# Antibody Variants Against Excinuclease ABC Subunit B

The target is excinuclease ABC subunit B from Alphaproteobacteria: MRLILTFLFLAAMPAHAWQATTDGRLCVLTHSEAQGDVRLTYDPAGPAYSITLRRPAPWPDAPVLALRFDGPRGLTITTDRHVMADANTSLTVTDRGFGNVLNGLEFNDEATALIGDQTTRFSLKGAAPEVRIFRDCTVAGLV

The starting antibody Fv, numbered sequentially along each chain, is: VH: QVQLVQSGAEVKKPGASVKVSCKAFGYTSTVDDSHWVRQAPGQGLEWVGWIQPDKGKTNYAQKFQGRVTMTRDTSISTAYMELSRLRSDDTAVYYCARHEYLPDPKFIWGQGTMVTVSS VL: DIQMTQSPSSVSASVGDRVTIACRASESIYTSFNWYQQRPGKAPQLLIYAARFLNSGVPSRFSGSGSGTDFTLTINSLQPEDFATYYCQQHAFKPLTFGGGTKLEIK

All structures and binding effects here are model predictions, and experiments might show otherwise.

## 1. Heavy-chain Tyr101 to Lys

Editing heavy-chain Tyr101 to Lys yields a binder predicted to grip the target less firmly than the starting baseline. The tyrosine lies against target Arg68 and Leu114, whereas the variant cannot be placed reliably. Lysine probably sacrifices ring packing while bringing positive charge near the arginine.

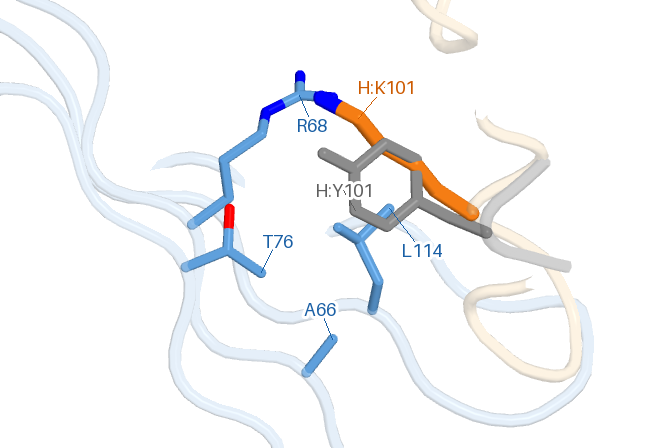
Heavy-chain Tyr101 (gray) to Lys (orange), overlaid on the baseline pose, with target Ala66, Arg68, Thr76 and Leu114 in blue. Each close-up shows one of several predicted models, with close polar atoms joined by dashes; the text goes by what most predictions agree on, which may be fewer bonds.

## 2. Light-chain Ser32 to Ala and Arg52 to Asn

The variant combining light-chain Ser32 to Ala and Arg52 to Asn shows a large loss of predicted affinity. In the baseline, the serine hydrogen-bonds to the target backbone at Thr76 and Thr78, and the arginine forms a salt bridge with target Asp80. No dependable pose emerges, and the missing hydroxyl, the missing charge or both could be responsible.

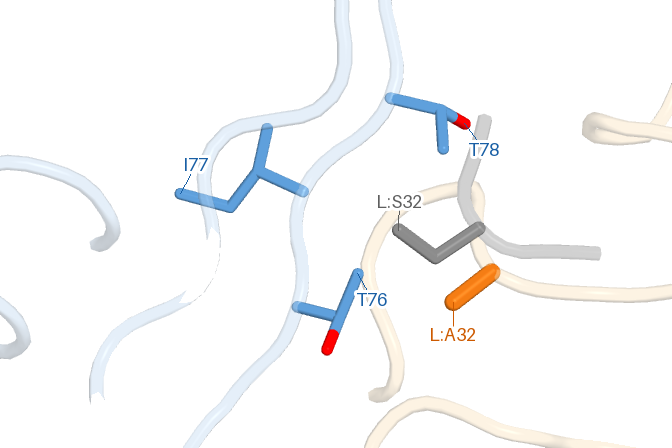
Light-chain Ser32 to Ala, with target Thr76, Ile77 and Thr78.

## 3. Light-chain Phe53 to Arg

Changing light-chain Phe53 to Arg makes predicted binding weaker. The ring rests on target Pro63, Val64 and Asp80. The variant's placement is uncertain, but this partly nonpolar patch seems to suit a ring better than a charge, despite the nearby aspartate.

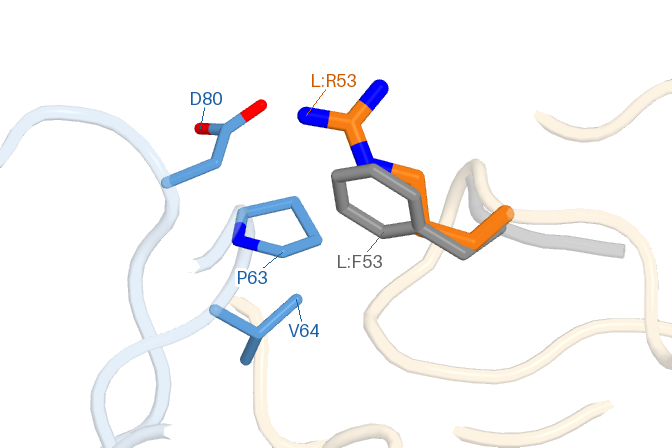
Light-chain Phe53 to Arg, overlaid on the baseline pose, with target Pro63, Val64 and Asp80.

## 4. Light-chain Tyr30 to Arg

When light-chain Tyr30 to Arg is introduced, the modelled complex is much weaker. Tyrosine packs against target Ile77 and Asn100, and the variant has no trustworthy pose. A flexible, charged side chain is plausibly a poor replacement for the ring covering the isoleucine.

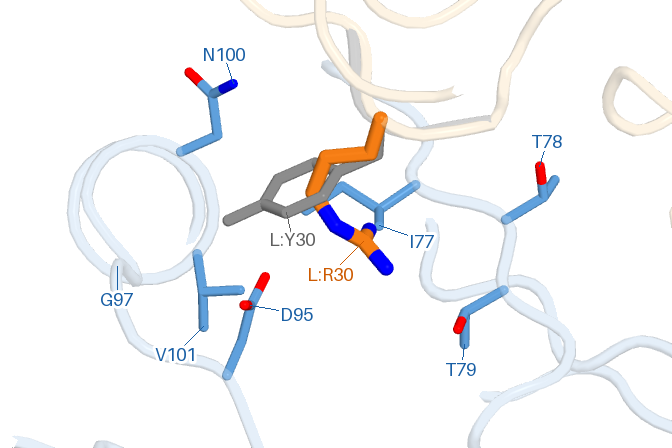
Light-chain Tyr30 to Arg, overlaid on the baseline pose, with target residues including Ile77 and Asn100.

## 5. Heavy-chain Tyr101 to Phe

Should heavy-chain Tyr101 be changed to Phe, recognition of the target is expected to continue about unaltered. The pose differs, however, and the ring meets target Asp80 instead of Arg68 and Leu114. The tie therefore does not show that the hydroxyl is dispensable in the original pose, and the baseline keeps tyrosine.

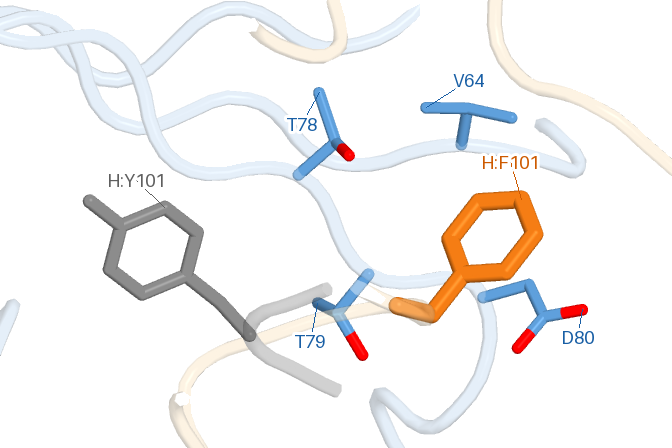
Heavy-chain Tyr101 to Phe, with the baseline overlaid on the new pose beside target Val64, Thr78, Thr79 and Asp80.

## 6. Light-chain Ser32 to Asn

Light-chain Ser32 to Asn yields a binder with a far looser predicted grip than the baseline. No convincing pose is found. Serine's small hydroxyl reaches the target backbone at Thr76 and Thr78, and a bulkier amide probably cannot fit the same space.

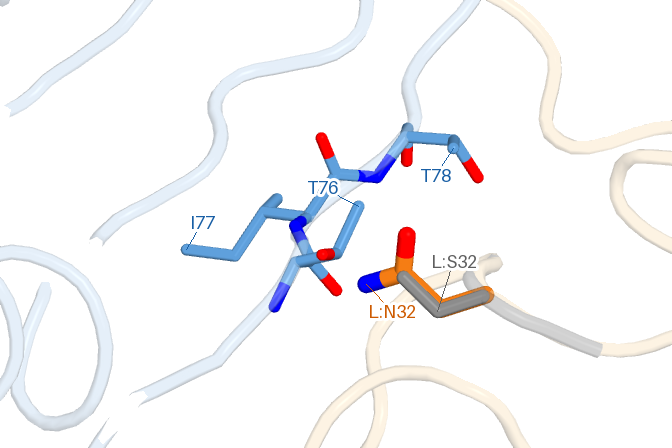
Light-chain Ser32 to Asn, overlaid on the baseline pose, with target Thr76, Ile77 and Thr78.

## 7. Light-chain Arg52 to Tyr

The light-chain Arg52 to Tyr variant suffers a large loss of predicted affinity. Its geometry is unresolved, but neutral tyrosine cannot keep the salt bridge to target Asp80, which suggests that this charge pair anchors the interface.

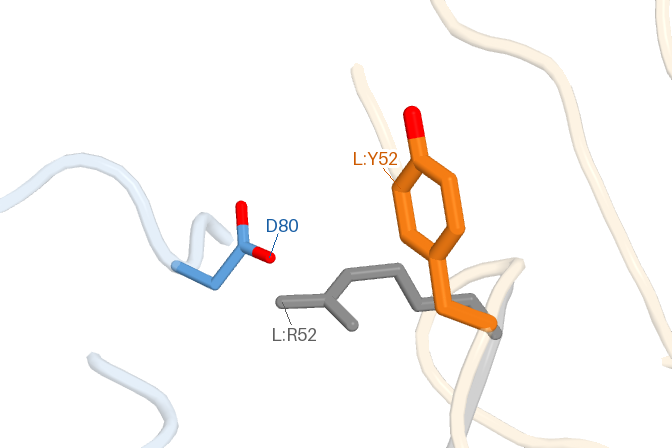
Light-chain Arg52 to Tyr, with target Asp80.

## 8. Heavy-chain Asp33 to Glu

Heavy-chain Asp33 to Glu makes predicted binding much stronger. Aspartate only grazes target Arg68, whereas glutamate forms a salt bridge with it, and heavy-chain Tyr101 gains packing on target Ala66. The extra methylene apparently brings the same charge within reach of its partner. This variant becomes the baseline.

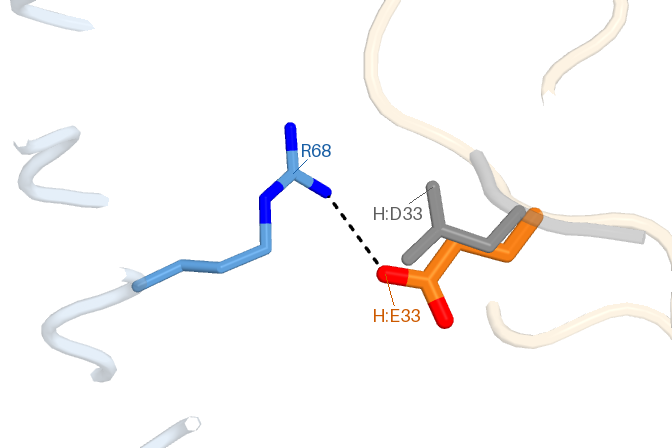
Heavy-chain Asp33 to Glu, with target Arg68.

## 9. Heavy-chain Val31 to Tyr and Gln52 to Leu

When heavy-chain Val31 to Tyr and Gln52 to Leu are introduced, the modelled complex is weaker. Tyrosine retains valine's backbone hydrogen bond to target Arg68 and its packing on Leu114 and Thr119. It also reaches target Thr112 and Arg121 and hydrogen-bonds to Thr119. Heavy-chain residue 52 hardly meets target Arg68 in either form. The broader contacts do not explain the loss, and neither edit is kept.

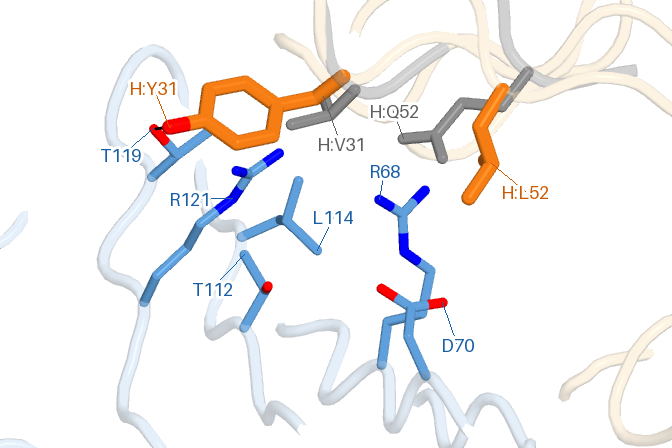
Heavy-chain Val31 to Tyr and Gln52 to Leu, with target residues including Arg68, Thr112, Leu114, Thr119 and Arg121.

## 10. Heavy-chain Asp104 to Asn and light-chain Ala92 to Leu

Should heavy-chain Asp104 to Asn and light-chain Ala92 to Leu be combined, recognition is predicted to improve. Leucine preserves the backbone hydrogen bond with target Thr76 and adds packing on Leu75 and Ile77. Asparagine, like the aspartate, only brushes the target near Pro63. Elsewhere, heavy-chain Pro103 gains a backbone hydrogen bond with target Gly116, heavy-chain Val31 loses its packing on target Thr119, and light-chain Thr31 loses a hydrogen bond to target Thr78.

The added nonpolar packing is a plausible cause, but this round cannot separate the edits. Both enter the baseline.

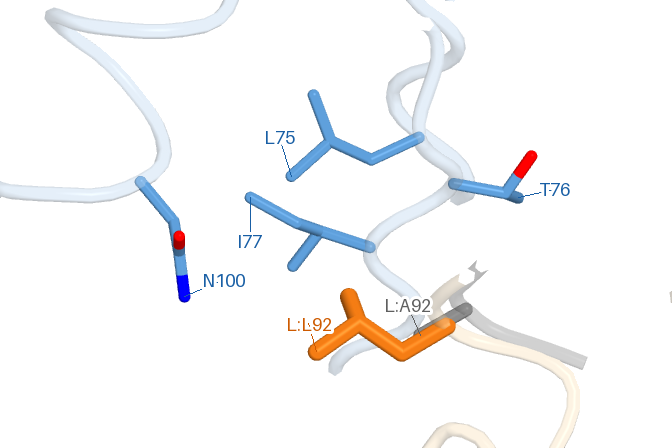
Light-chain Ala92 to Leu, with target Leu75, Thr76, Ile77 and Asn100.

## 11. Light-chain Thr31 to Leu

Light-chain Thr31 to Leu yields a binder predicted to hold the target more firmly. Threonine hydrogen-bonds to the backbone of target Thr78. Leucine bonds there through its own backbone and lays its side chain along Thr78, Thr79 and Asp80. That fit seems to outweigh heavy-chain Pro103 losing target Gly116 and heavy-chain Lys55 nearing the like-charged target Arg121. The edit is carried forward.

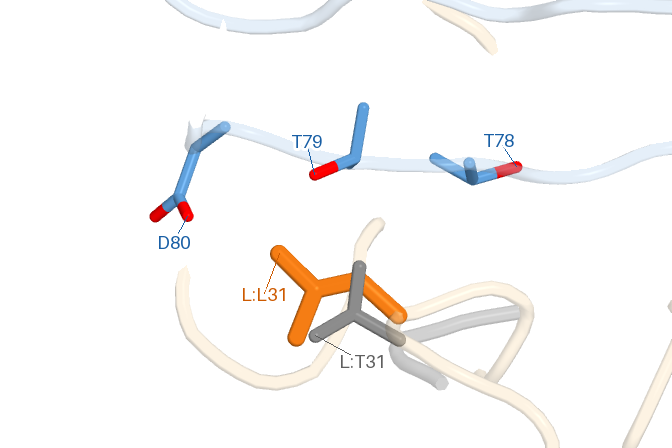
Light-chain Thr31 to Leu, with target Thr78, Thr79 and Asp80.

## 12. Light-chain Leu92 to Ile

The light-chain Leu92 to Ile variant is roughly at parity in predicted affinity. Isoleucine gives up packing on target Ile77 but keeps Leu75 and the backbone bond with Thr76, so the Ile77 contact appears dispensable here. Leucine stays.

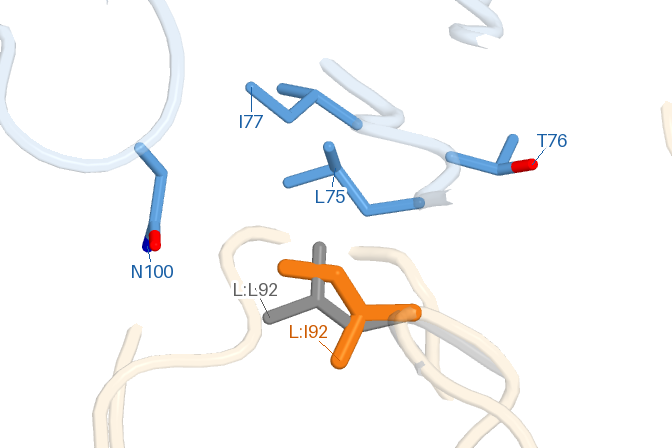
Light-chain Leu92 to Ile, with target Leu75, Thr76, Ile77 and Asn100.

## 13. Heavy-chain Leu102 to Arg

Heavy-chain Leu102 to Arg makes little difference to predicted binding. Packing on target Leu114 gives way to contact with Asp117 and a hydrogen bond to its backbone, while heavy-chain Tyr101 loses a hydrogen bond to target Thr76. These changes may cancel, and the baseline is unchanged.

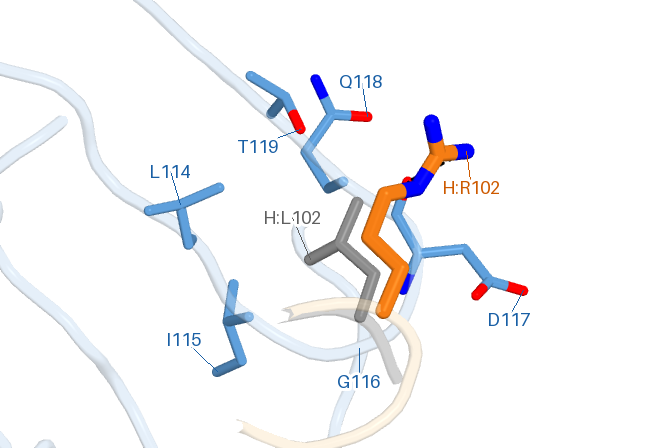
Heavy-chain Leu102 to Arg, with target Leu114 through Thr119.

## 14. Heavy-chain Pro103 to Arg and light-chain Leu31 to Ser

When heavy-chain Pro103 to Arg and light-chain Leu31 to Ser are introduced, the computed complex is weaker. Arginine gains a backbone hydrogen bond with target Gly116. Serine keeps the backbone bond with target Thr78 but lacks leucine's packing, and heavy-chain Leu102 loses target Leu114. Reduced packing may account for the result, although neither edit is isolated. Both are dropped.

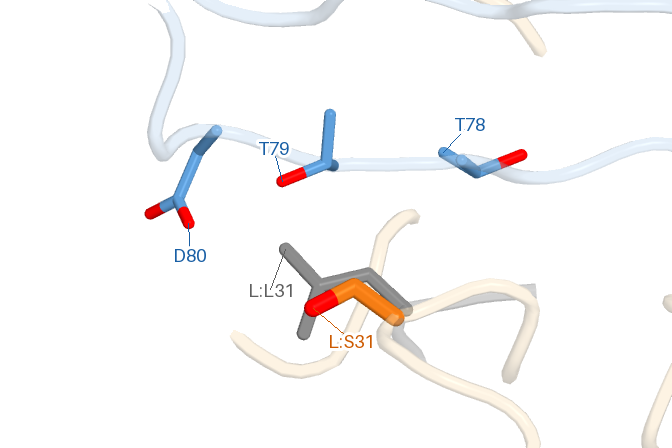
Light-chain Leu31 to Ser, with target Thr78, Thr79 and Asp80.

## 15. Light-chain Leu31 to Tyr

Should light-chain Leu31 be changed to Tyr, recognition is expected to deteriorate. Tyrosine keeps the backbone bond and the contact with target Thr79, but trades packing on Thr78 and Asp80 for packing and a hydrogen bond at Arg81. A close fit seems to matter more than reach, and leucine remains.

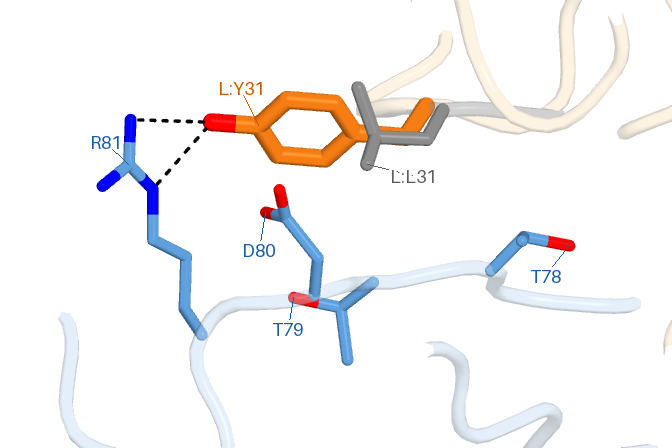
Light-chain Leu31 to Tyr, with target Thr78 through Arg81.

## 16. Heavy-chain Val31 to Ile

Heavy-chain Val31 to Ile yields a binder predicted to grip about as firmly as the baseline. Both residues hydrogen-bond through their backbone to target Arg68 and rest on Leu114. The extra carbon finds no new partner, and valine is retained.

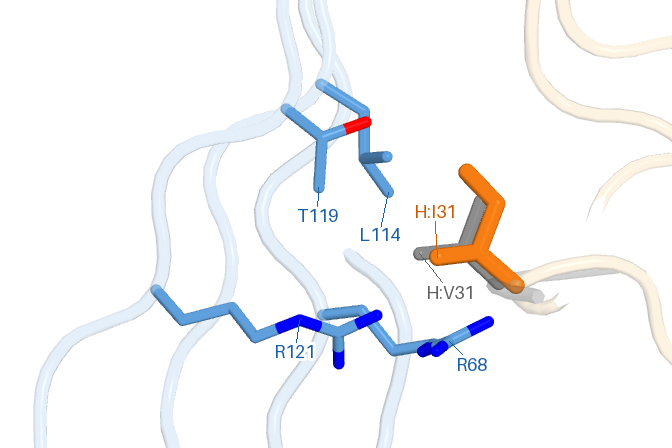
Heavy-chain Val31 to Ile, with target Arg68, Leu114, Thr119 and Arg121.

## What the target wants from a binder

The best design, from round 11, carries heavy-chain Glu33 and Asn104 with light-chain Leu31 and Leu92. It is predicted to bind far better than the start, through a confidently modelled interface.

Its sequence is: VH: QVQLVQSGAEVKKPGASVKVSCKAFGYTSTVDESHWVRQAPGQGLEWVGWIQPDKGKTNYAQKFQGRVTMTRDTSISTAYMELSRLRSDDTAVYYCARHEYLPNPKFIWGQGTMVTVSS VL: DIQMTQSPSSVSASVGDRVTIACRASESIYLSFNWYQQRPGKAPQLLIYAARFLNSGVPSRFSGSGSGTDFTLTINSLQPEDFATYYCQQHLFKPLTFGGGTKLEIK

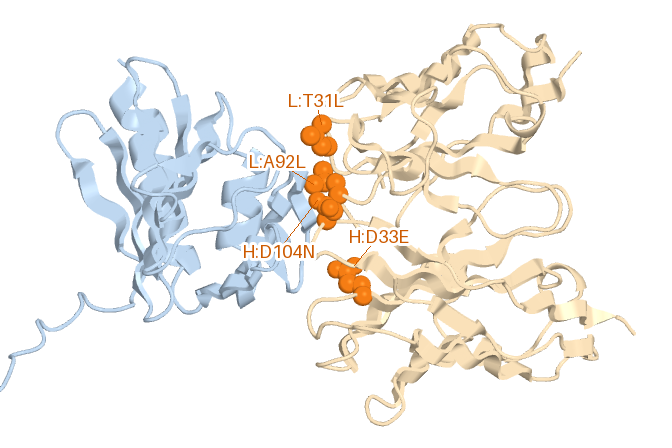
The final complex, with the target pale blue, the binder pale orange and side chains that differ from the start as orange spheres.

The predictions favor a light chain that follows target Leu75 to Asp80, combining hydrogen bonds to the target backbone with close packing. This calls for a small serine at position 32, leucine at 31, leucine or isoleucine at 92, aromatic rings at 30 and 53, and arginine at 52 opposite target Asp80. On the heavy chain they favor glutamate at 33, long enough to pair with target Arg68, and an aromatic residue at 101. Heavy-chain position 31 tolerates isoleucine, and 102 tolerates arginine.

The predictions disfavor replacing the tested rings with positive charges, enlarging light-chain Ser32 to asparagine, or removing the charge of light-chain Arg52. They also prefer leucine to bulkier tyrosine at light-chain position 31, even though tyrosine adds a hydrogen bond.